Our target is a DUF2505 domain-containing protein from Pseudonocardia, with this sequence: MPTPLRLDEIFPLPPDAAVARLLDRDLYADRLAAVGGPGAGLVAFEREGDRLRVVLRQGVPAGALPASVRRFLAGALVLEREERWRIADERADGEFTLSASGAPAGAAGTLTIGADPAGSALHIDGEVEVRVPLLGAAIEAVVAERALALMTEEMRWTAERLGG

The minibinder we started from was this one: PSMGRLFDRVFSREQQEEIARHYEETGDVEAALELIAELFIENFRRALGEDYDEDSEEIRSSMRLILALLMQDFREYAAEQARQ

The two are predicted to dock like this:
């Protein structure tokens, strides 16, 4: 049973400025360096006309698991996020997926940037799904909480960078 | 202080007390993580019984995810203890 993943962030910028500044390669790179964690990287930032594809990776360092289990639970958990956007002057609409290499967990949903009475807003609306025996719903709730916390930290950093 | 709700679902109260006591006595986060991994694998294997297959990628990926979350929670708990 999928768990909702929702986040809204308001920016004190007009929507056209928000689109331009939020969907900027350097912003993505700077955010990953600041809050992306060890091994984070911008894998792709590909713009063709009004379409943008962003792929980014965040990881746990090699050897994060205790030594006693590393051999048979081999591999670091690596988060990969892909975003696909359609961009207009004063709004952008996107889809995202988040997958965890080496774990039976993921998320998917939509992203929008557009106007807000206080300036502009980014809306994220998705679902987390975890396929784990025995504890699936409990684990899914925890994974959803962690994904939300990560995205919240990203958005707080972003809001600080874009305004003040 | 609680180690978190995932600990409550994975470990008995006695096991959580054992983990906390071990960490209080040693101050060694990595040693506590080894104990957590040992207890978790034992609990998971026991709960699955005949369905446990350590060569199954499905089982291994499940354990990897759950253990990673437990370790994250314990590191946060340990950091909180160090600030007191």
């Amino acid at each position: 049973m999928p768990t909702p993943l929702r986040l809204d962030e308001i920016f004190p910028l007009p929507p056209d400025a928000a689109v331009a500044r939020l969907l900027d390669r350097d912003l993505y790179a700077d955010r990953l360096a600041a809050v992306g964690g060890p091994g984070a990287g911008l894998v792709a930032f590909e713009r063709e006309g009004d379409r943008l594809r962003v792929v980014l990776r965040q990881g746990v360092p090699a050897g994060a698991l205790p030594a006693s289990v590393r051999r048979f639970l081999a591999g670091a958990l690596v988060l990969e996020r892909e975003e696909r956007w359609r961009i207009a002057d004063e709004r952008a609409d996107g889809e995202f997926t988040l997958s965890a290499s080496g774990a039976p967990a993921g998320a998917a949903g939509t992203l929008t940037i557009g106007a807000d009475p206080a300036g502009s807003a980014l809306h994220i609306d998705g679902e987390v799904e975890v396929r784990v025996p025995l504890l699936g719903a409990a684990i899914e709730a925890v994974v959803a909480e962690r994904a939300l916390a990560l995205m919240t930290e990203e958005m707080r950093w972003t809001a600080e960078r874009l305004g003040g | 202080p609680s180690m978190g709700r995932l600990f409550d679902r994975v470990f008995s109260r006695e096991q959580q007390e054992e983990i906390a006591r071990h960490y209080e006595e040693t101050g060694d986060v990595e040693a506590a993580l080894e104990l957590i991994a040992e207890l978790f694998i034992e609990n998971f294997r026991r709960a699955l019984g005949e369905d446990y297959d350590e060569d199954s990628e499905e089982i291994r990926s499940s354990m990897r995810l759950i253990l990673a979350l437990l370790m994250q929670d314990f590191r946060e708990y340990a950091a909180e203890q160090a600030r007191q």

Every structure here was computed, and every effect comes from comparing predicted interfaces rather than from measurement.

The first round made the substitution H22R in the binder's second helix, and the variant was predicted to be about as able to bind the target as the starting design. Neither the histidine nor the arginine kept up any contact with the target, so the added positive charge presumably had no partner there. The starting design remained the parent, meaning the best design so far, on which the next round was built.

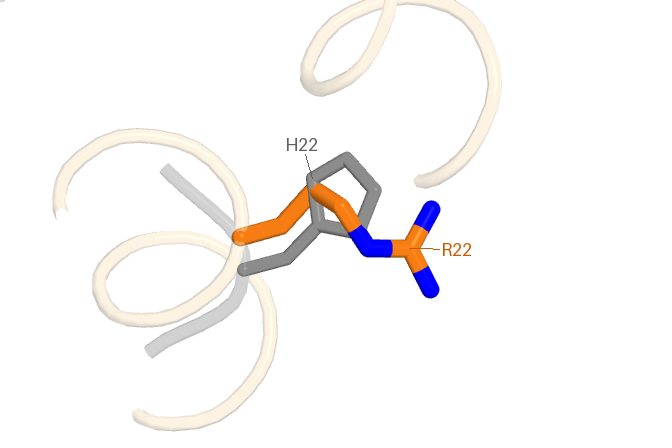
The binder's H22R substitution, old side chain in gray and new in orange, with no target residues (blue in close-ups) near enough to draw. Dashes in these pictures mark polar contacts in a single prediction; the text follows the consensus of the predictions, so the two can differ.

Carrying A68Y, in helix 4, the binder of round two was predicted to bind better than the parent. The alanine had only grazed target Leu77, whereas the tyrosine lay against both Leu77 and Val60 of the target. An aromatic ring could apparently cover a hydrophobic patch beyond the reach of a methyl group. Although binder Gln72 lost its hydrogen bond to target Arg146, this became the new parent.

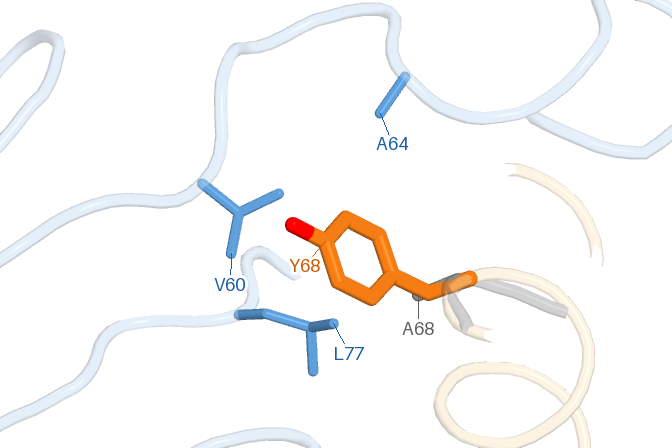
A68Y in the binder, beside target Val60, Ala64 and Leu77.

Round three tried L6A in helix 1, and on this prediction it would make binding stronger. The leucine had rested on target Ile139, while the alanine merely brushed target Val142. Elsewhere, the hydrogen bond from binder Gln72 to target Arg146 returned. The contacts don't clearly explain why giving up hydrophobic packing helped, but Ala6 was carried forward in the binder.

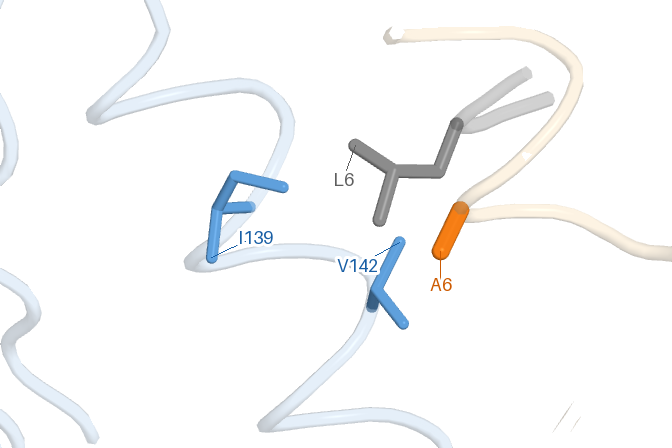
L6A in the binder, with target Ile139 and Val142.

In round four's variant, which combined Y52M and Y68W, modelled recognition of the target was poorer. In a binder loop, Met52 lost the tyrosine's faint contact with target Phe72. Binder Trp68 kept target Val60 and Leu77 but lost Pro61, which the parent's tyrosine had also reached, and binder Leu69 and Gln72 let go of target Arg146. The bulkier ring may have fitted less well, though we can't separate the two substitutions. Neither was kept.

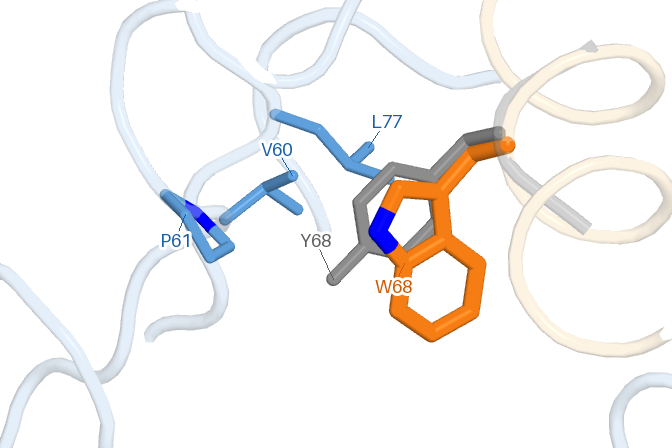
Y68W in the binder, with target Val60, Pro61 and Leu77.

Round five brought Q72Y, which was expected to leave the binder about as able to bind as before. The glutamine had hydrogen-bonded to target Arg146 and leaned against both that residue and target Pro61. The tyrosine kept only the packing against the arginine, which suggests that the hydrogen bond was dispensable. The parent stayed.

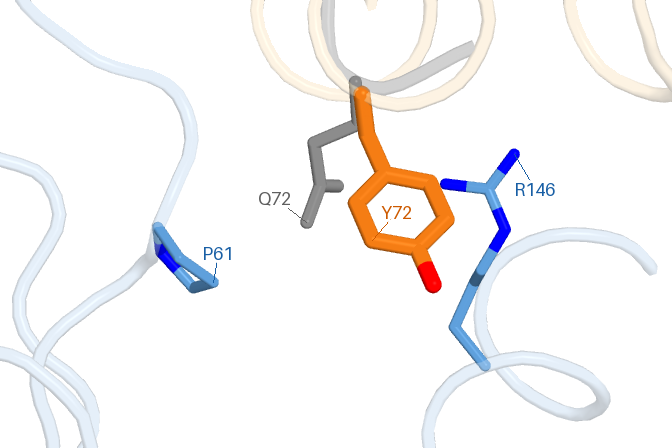
Q72Y in the binder, near target Pro61 and Arg146.

With Y68E, in round six, the binder was computed to bind far worse than the parent. Where the tyrosine had covered target Val60, Pro61 and Leu77, the glutamate only skimmed the target loop from Pro61 to Leu65. Binder Ser62, Met63 and Arg64 each lost a contact as well. A charged carboxylate was probably a poor match for this nonpolar patch, and the tyrosine was retained.

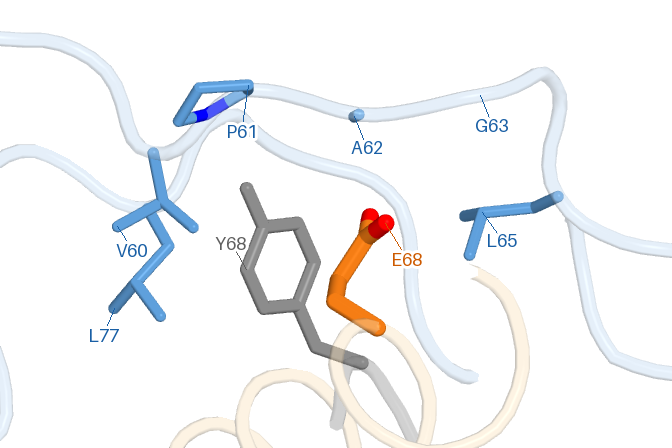
Y68E in the binder, among target residues including Val60, Pro61, Leu65 and Leu77.

Round seven paired E58Q with S62N, and by the prediction they would make binding much weaker. Binder Gln58 came lightly against target Pro104, and binder Asn62 packed on that proline while keeping the serine's contact with target Val132. Meanwhile, binder Leu65 lost its hold on target Pro104 and Ile139. Perhaps the larger residue at 62 crowded the leucine out, but neither substitution was tested alone. Both were dropped.

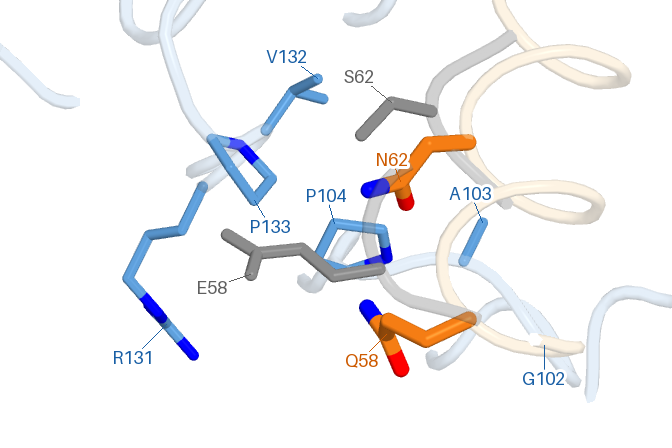
S62N and E58Q in the binder, with target residues including Pro104, Val132 and Pro133.

In the R9K and L33Q variant of round eight, predicted recognition of the target was better. Binder Lys9 sat against target Ala138, as the arginine had, and binder Gln33, in helix 3, grazed target Pro66, as the leucine had. A few packing contacts elsewhere even disappeared. So the contacts offer no explanation, and we can't credit either substitution separately. The pair went into the new parent.

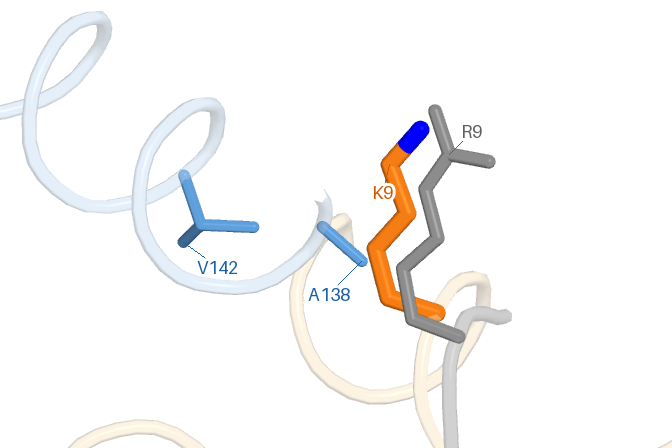
R9K in the binder, beside target Ala138 and Val142.

Round nine introduced F44Y in helix 3, which was predicted to leave the binder better able to bind the target. In the parent, the phenylalanine had made only glancing contact with target Pro133. The tyrosine hydrogen-bonded to that proline's backbone and settled against target Leu135. A loop often leaves backbone carbonyls free, and the added hydroxyl plausibly used one to anchor the ring. This substitution was carried forward too.

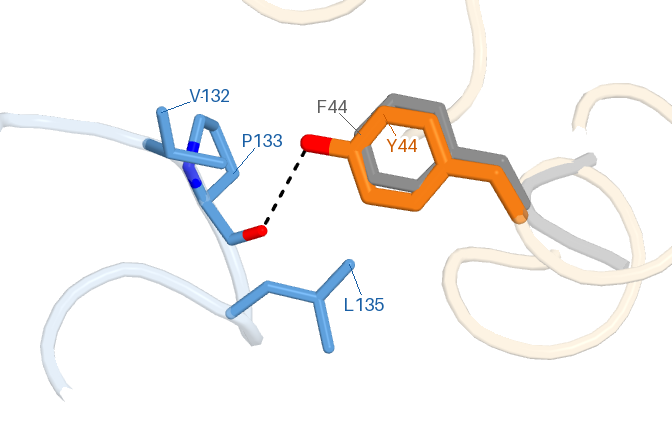
F44Y in the binder, with target Val132, Pro133 and Leu135.

Carrying R5P, in round ten, the binder was expected to bind much like the parent. The arginine, in helix 1, had formed a salt bridge with target Glu145, while the proline only brushed that residue and its neighbors. Exposed salt bridges compete with water and often contribute little, which may have been the case here. With nothing gained, the parent stood.

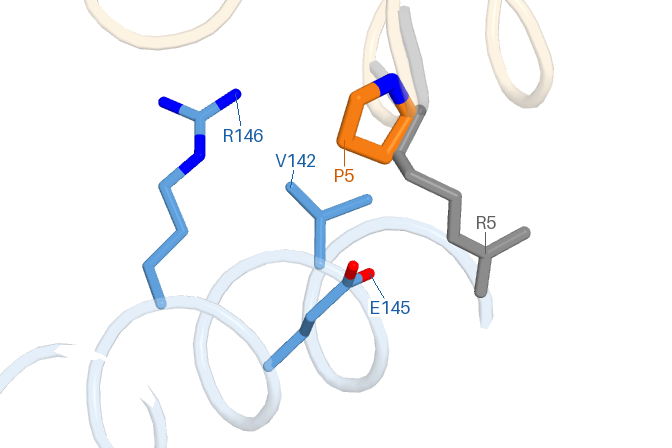
R5P in the binder, near target Val142, Glu145 and Arg146.

Round eleven combined S62I and L65E in helix 4, and on this prediction they would make binding far weaker. In the parent, binder Ser62 had touched target Val132, and binder Leu65 had nestled among target Ala103, Pro104, Ile139 and Val143. The variant could not be placed reliably on the target, so we have no new contacts to read. Burying a charge in that hydrophobic pocket is a likely cause, although the isoleucine may have contributed. The pair was discarded.

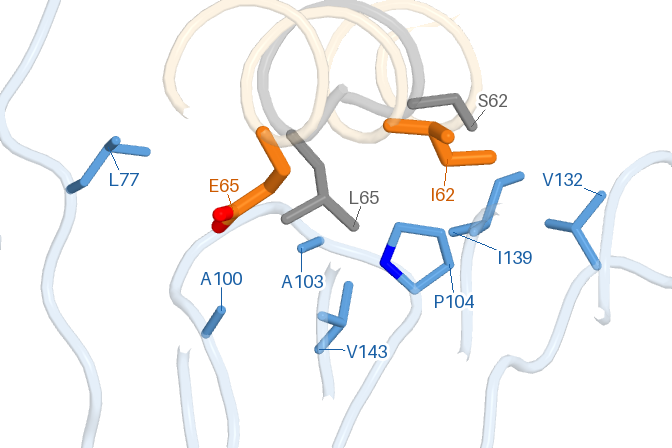
L65E and S62I in the binder, with target residues including Ala103, Pro104, Val132, Ile139 and Val143.

In round twelve's R64K variant, modelled recognition of the target was essentially intact. The arginine had hydrogen-bonded to the backbone of target Leu73, Ala74, Gly75 and Gly102, and packed against target Gly75 and Leu77. The lysine kept just the bonds to Ala74 and Gly75. A long, positively charged donor reaching this target loop seemed to be enough. The parent kept its arginine.

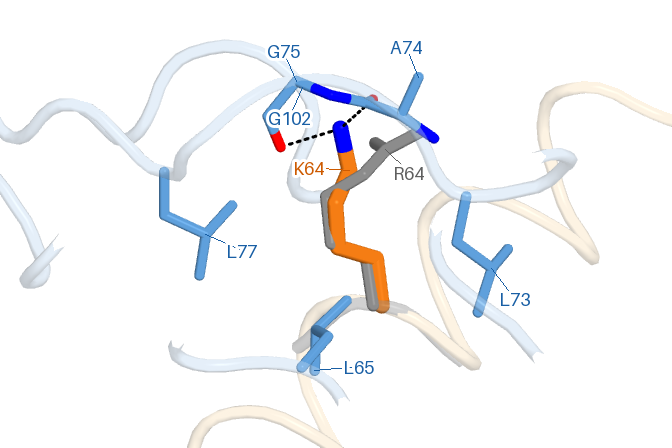
R64K in the binder, with target residues including Leu73, Ala74, Gly75 and Gly102.

The E34N variant of round thirteen was predicted to be about as able to bind as the parent. From helix 3, the glutamate had hydrogen-bonded to the backbone of target Ala67 and Ser68, and to the serine's side chain. The shorter asparagine lost the backbone bonds but kept the side-chain bond and the packing on target Pro66. The negative charge therefore appeared unnecessary, and the parent was unchanged.

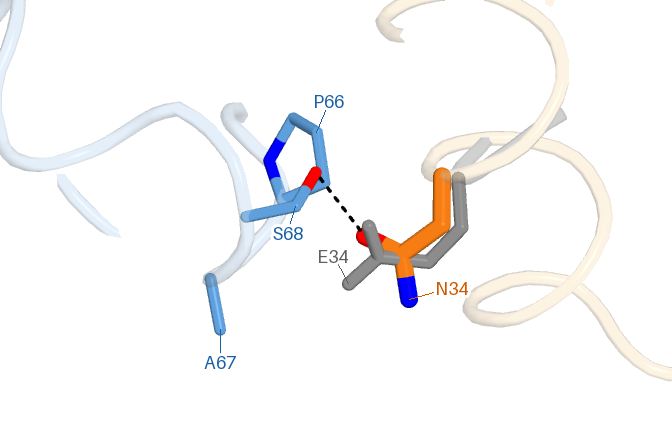
E34N in the binder, beside target Pro66, Ala67 and Ser68.

With E30Q and Q72H together, in round fourteen, the binder was computed to bind like the parent. Binder position 30 had no lasting contact with the target either way. At binder position 72, the histidine preserved the hydrogen bond to target Arg146 and also lay against it, so one polar partner seemed simply to stand in for another. Neither substitution was adopted.

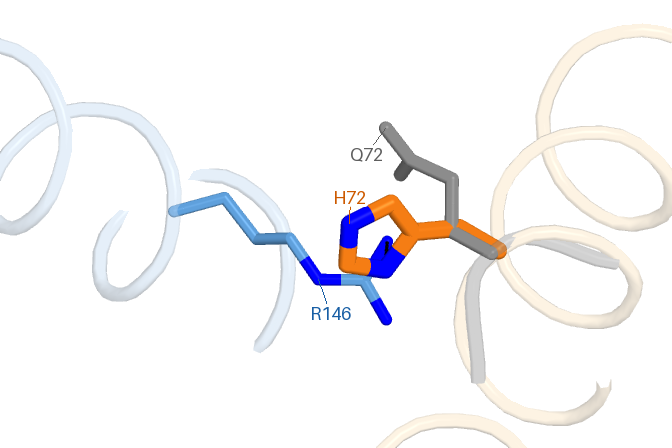
Q72H in the binder, next to target Arg146.

Round fifteen tested E58L in helix 4, which by the prediction would make little difference to binding. The glutamate had rested against target Pro133, and the leucine reached both that proline and target Pro104. As you can see, an extra nonpolar contact need not bring a gain, perhaps because this one lay at the rim of the interface. We stayed with the parent.

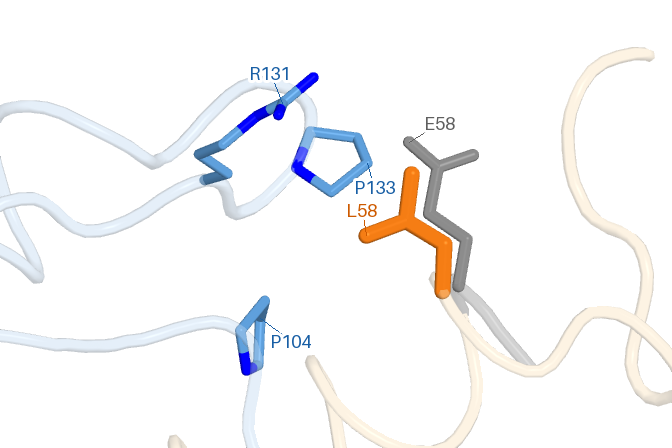
E58L in the binder, with target Pro104, Arg131 and Pro133.

In the L65A variant of round sixteen, predicted recognition of the target was far poorer. The alanine scarcely reached target Ala103 and Pro104, and it lost the leucine's contacts with target Ile139 and Val143 altogether. Here the position was changed alone and no charge was added, so the likeliest reading is that the pocket needed filling with hydrophobic bulk. The leucine was retained.

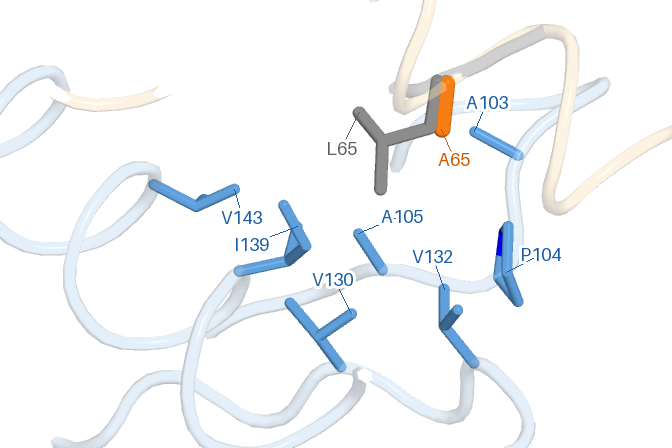
L65A in the binder, among target residues including Ala103, Pro104, Ile139 and Val143.

Round seventeen made R64Y, which was expected to leave the binder much less able to bind the target. The tyrosine gave up all the arginine's backbone hydrogen bonds, bonding instead to the backbone of target Val60 and packing among target residues such as Leu65, Leu73 and Leu77. At the same time, the binder's own Leu65 lost target Ala103, Pro104 and Ile139. The ring may have found its new contacts at the price of shifting helix 4 away from that pocket. It was not kept.

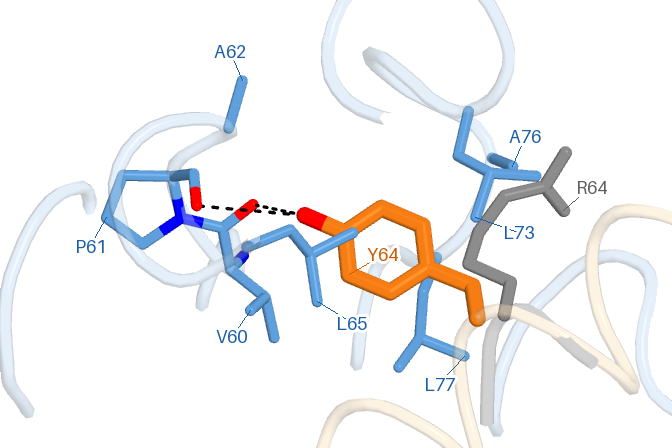
R64Y in the binder, with target residues including Val60, Leu65, Leu73 and Leu77.

The best design overall was thus the parent from round nine, carrying L6A, R9K, L33Q, F44Y and A68Y. It was predicted to bind far better than the starting design, with a confidently modelled interface, and this was its sequence: PSMGRAFDKVFSREQQEEIARHYEETGDVEAAQELIAELFIENYRRALGEDYDEDSEEIRSSMRLILYLLMQDFREYAAEQARQ

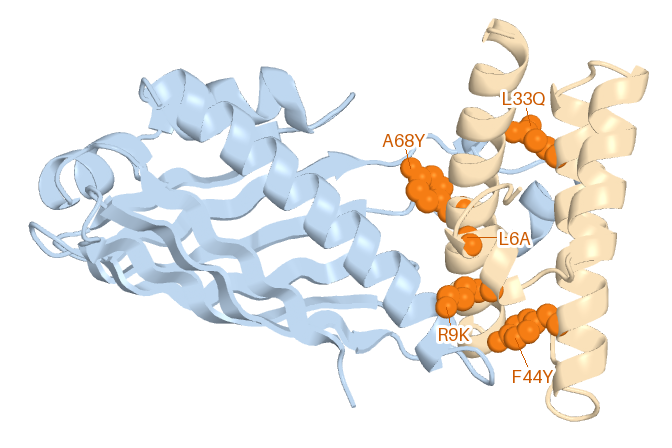
The whole final complex, with the target in pale blue, the binder in pale orange and the side chains that differ from the start as orange spheres.

So what does this target want from a binder? The predictions favor an interface centered on helix 4. There they favor a leucine-sized hydrophobic side chain at binder position 65, filling the pocket of target Ala103, Pro104, Ile139 and Val143, and a tyrosine at binder position 68, over target Val60 and Leu77. At binder position 64 they favor arginine or lysine, donating hydrogen bonds to the backbone around target Ala74 and Gly75. From helix 3, they prefer tyrosine to phenylalanine at position 44, reaching the backbone of target Pro133. They also favor the binder's Ala6, and its Lys9 and Gln33 as a pair, for reasons the contacts leave open.

Binder positions 5, 22, 30, 34, 58 and 72 each accepted a substitution with little predicted effect, even where a salt bridge or hydrogen bond was lost. What the predictions disfavor in the binder is a small side chain at 65, an acidic one at 68 and a tyrosine at 64. With less certainty, because those substitutions came in pairs, they also argue against a charge at 65, tryptophan at 68 and side chains larger than serine at 62. Above all, they favor designs that keep the binder's Leu65 seated in its pocket.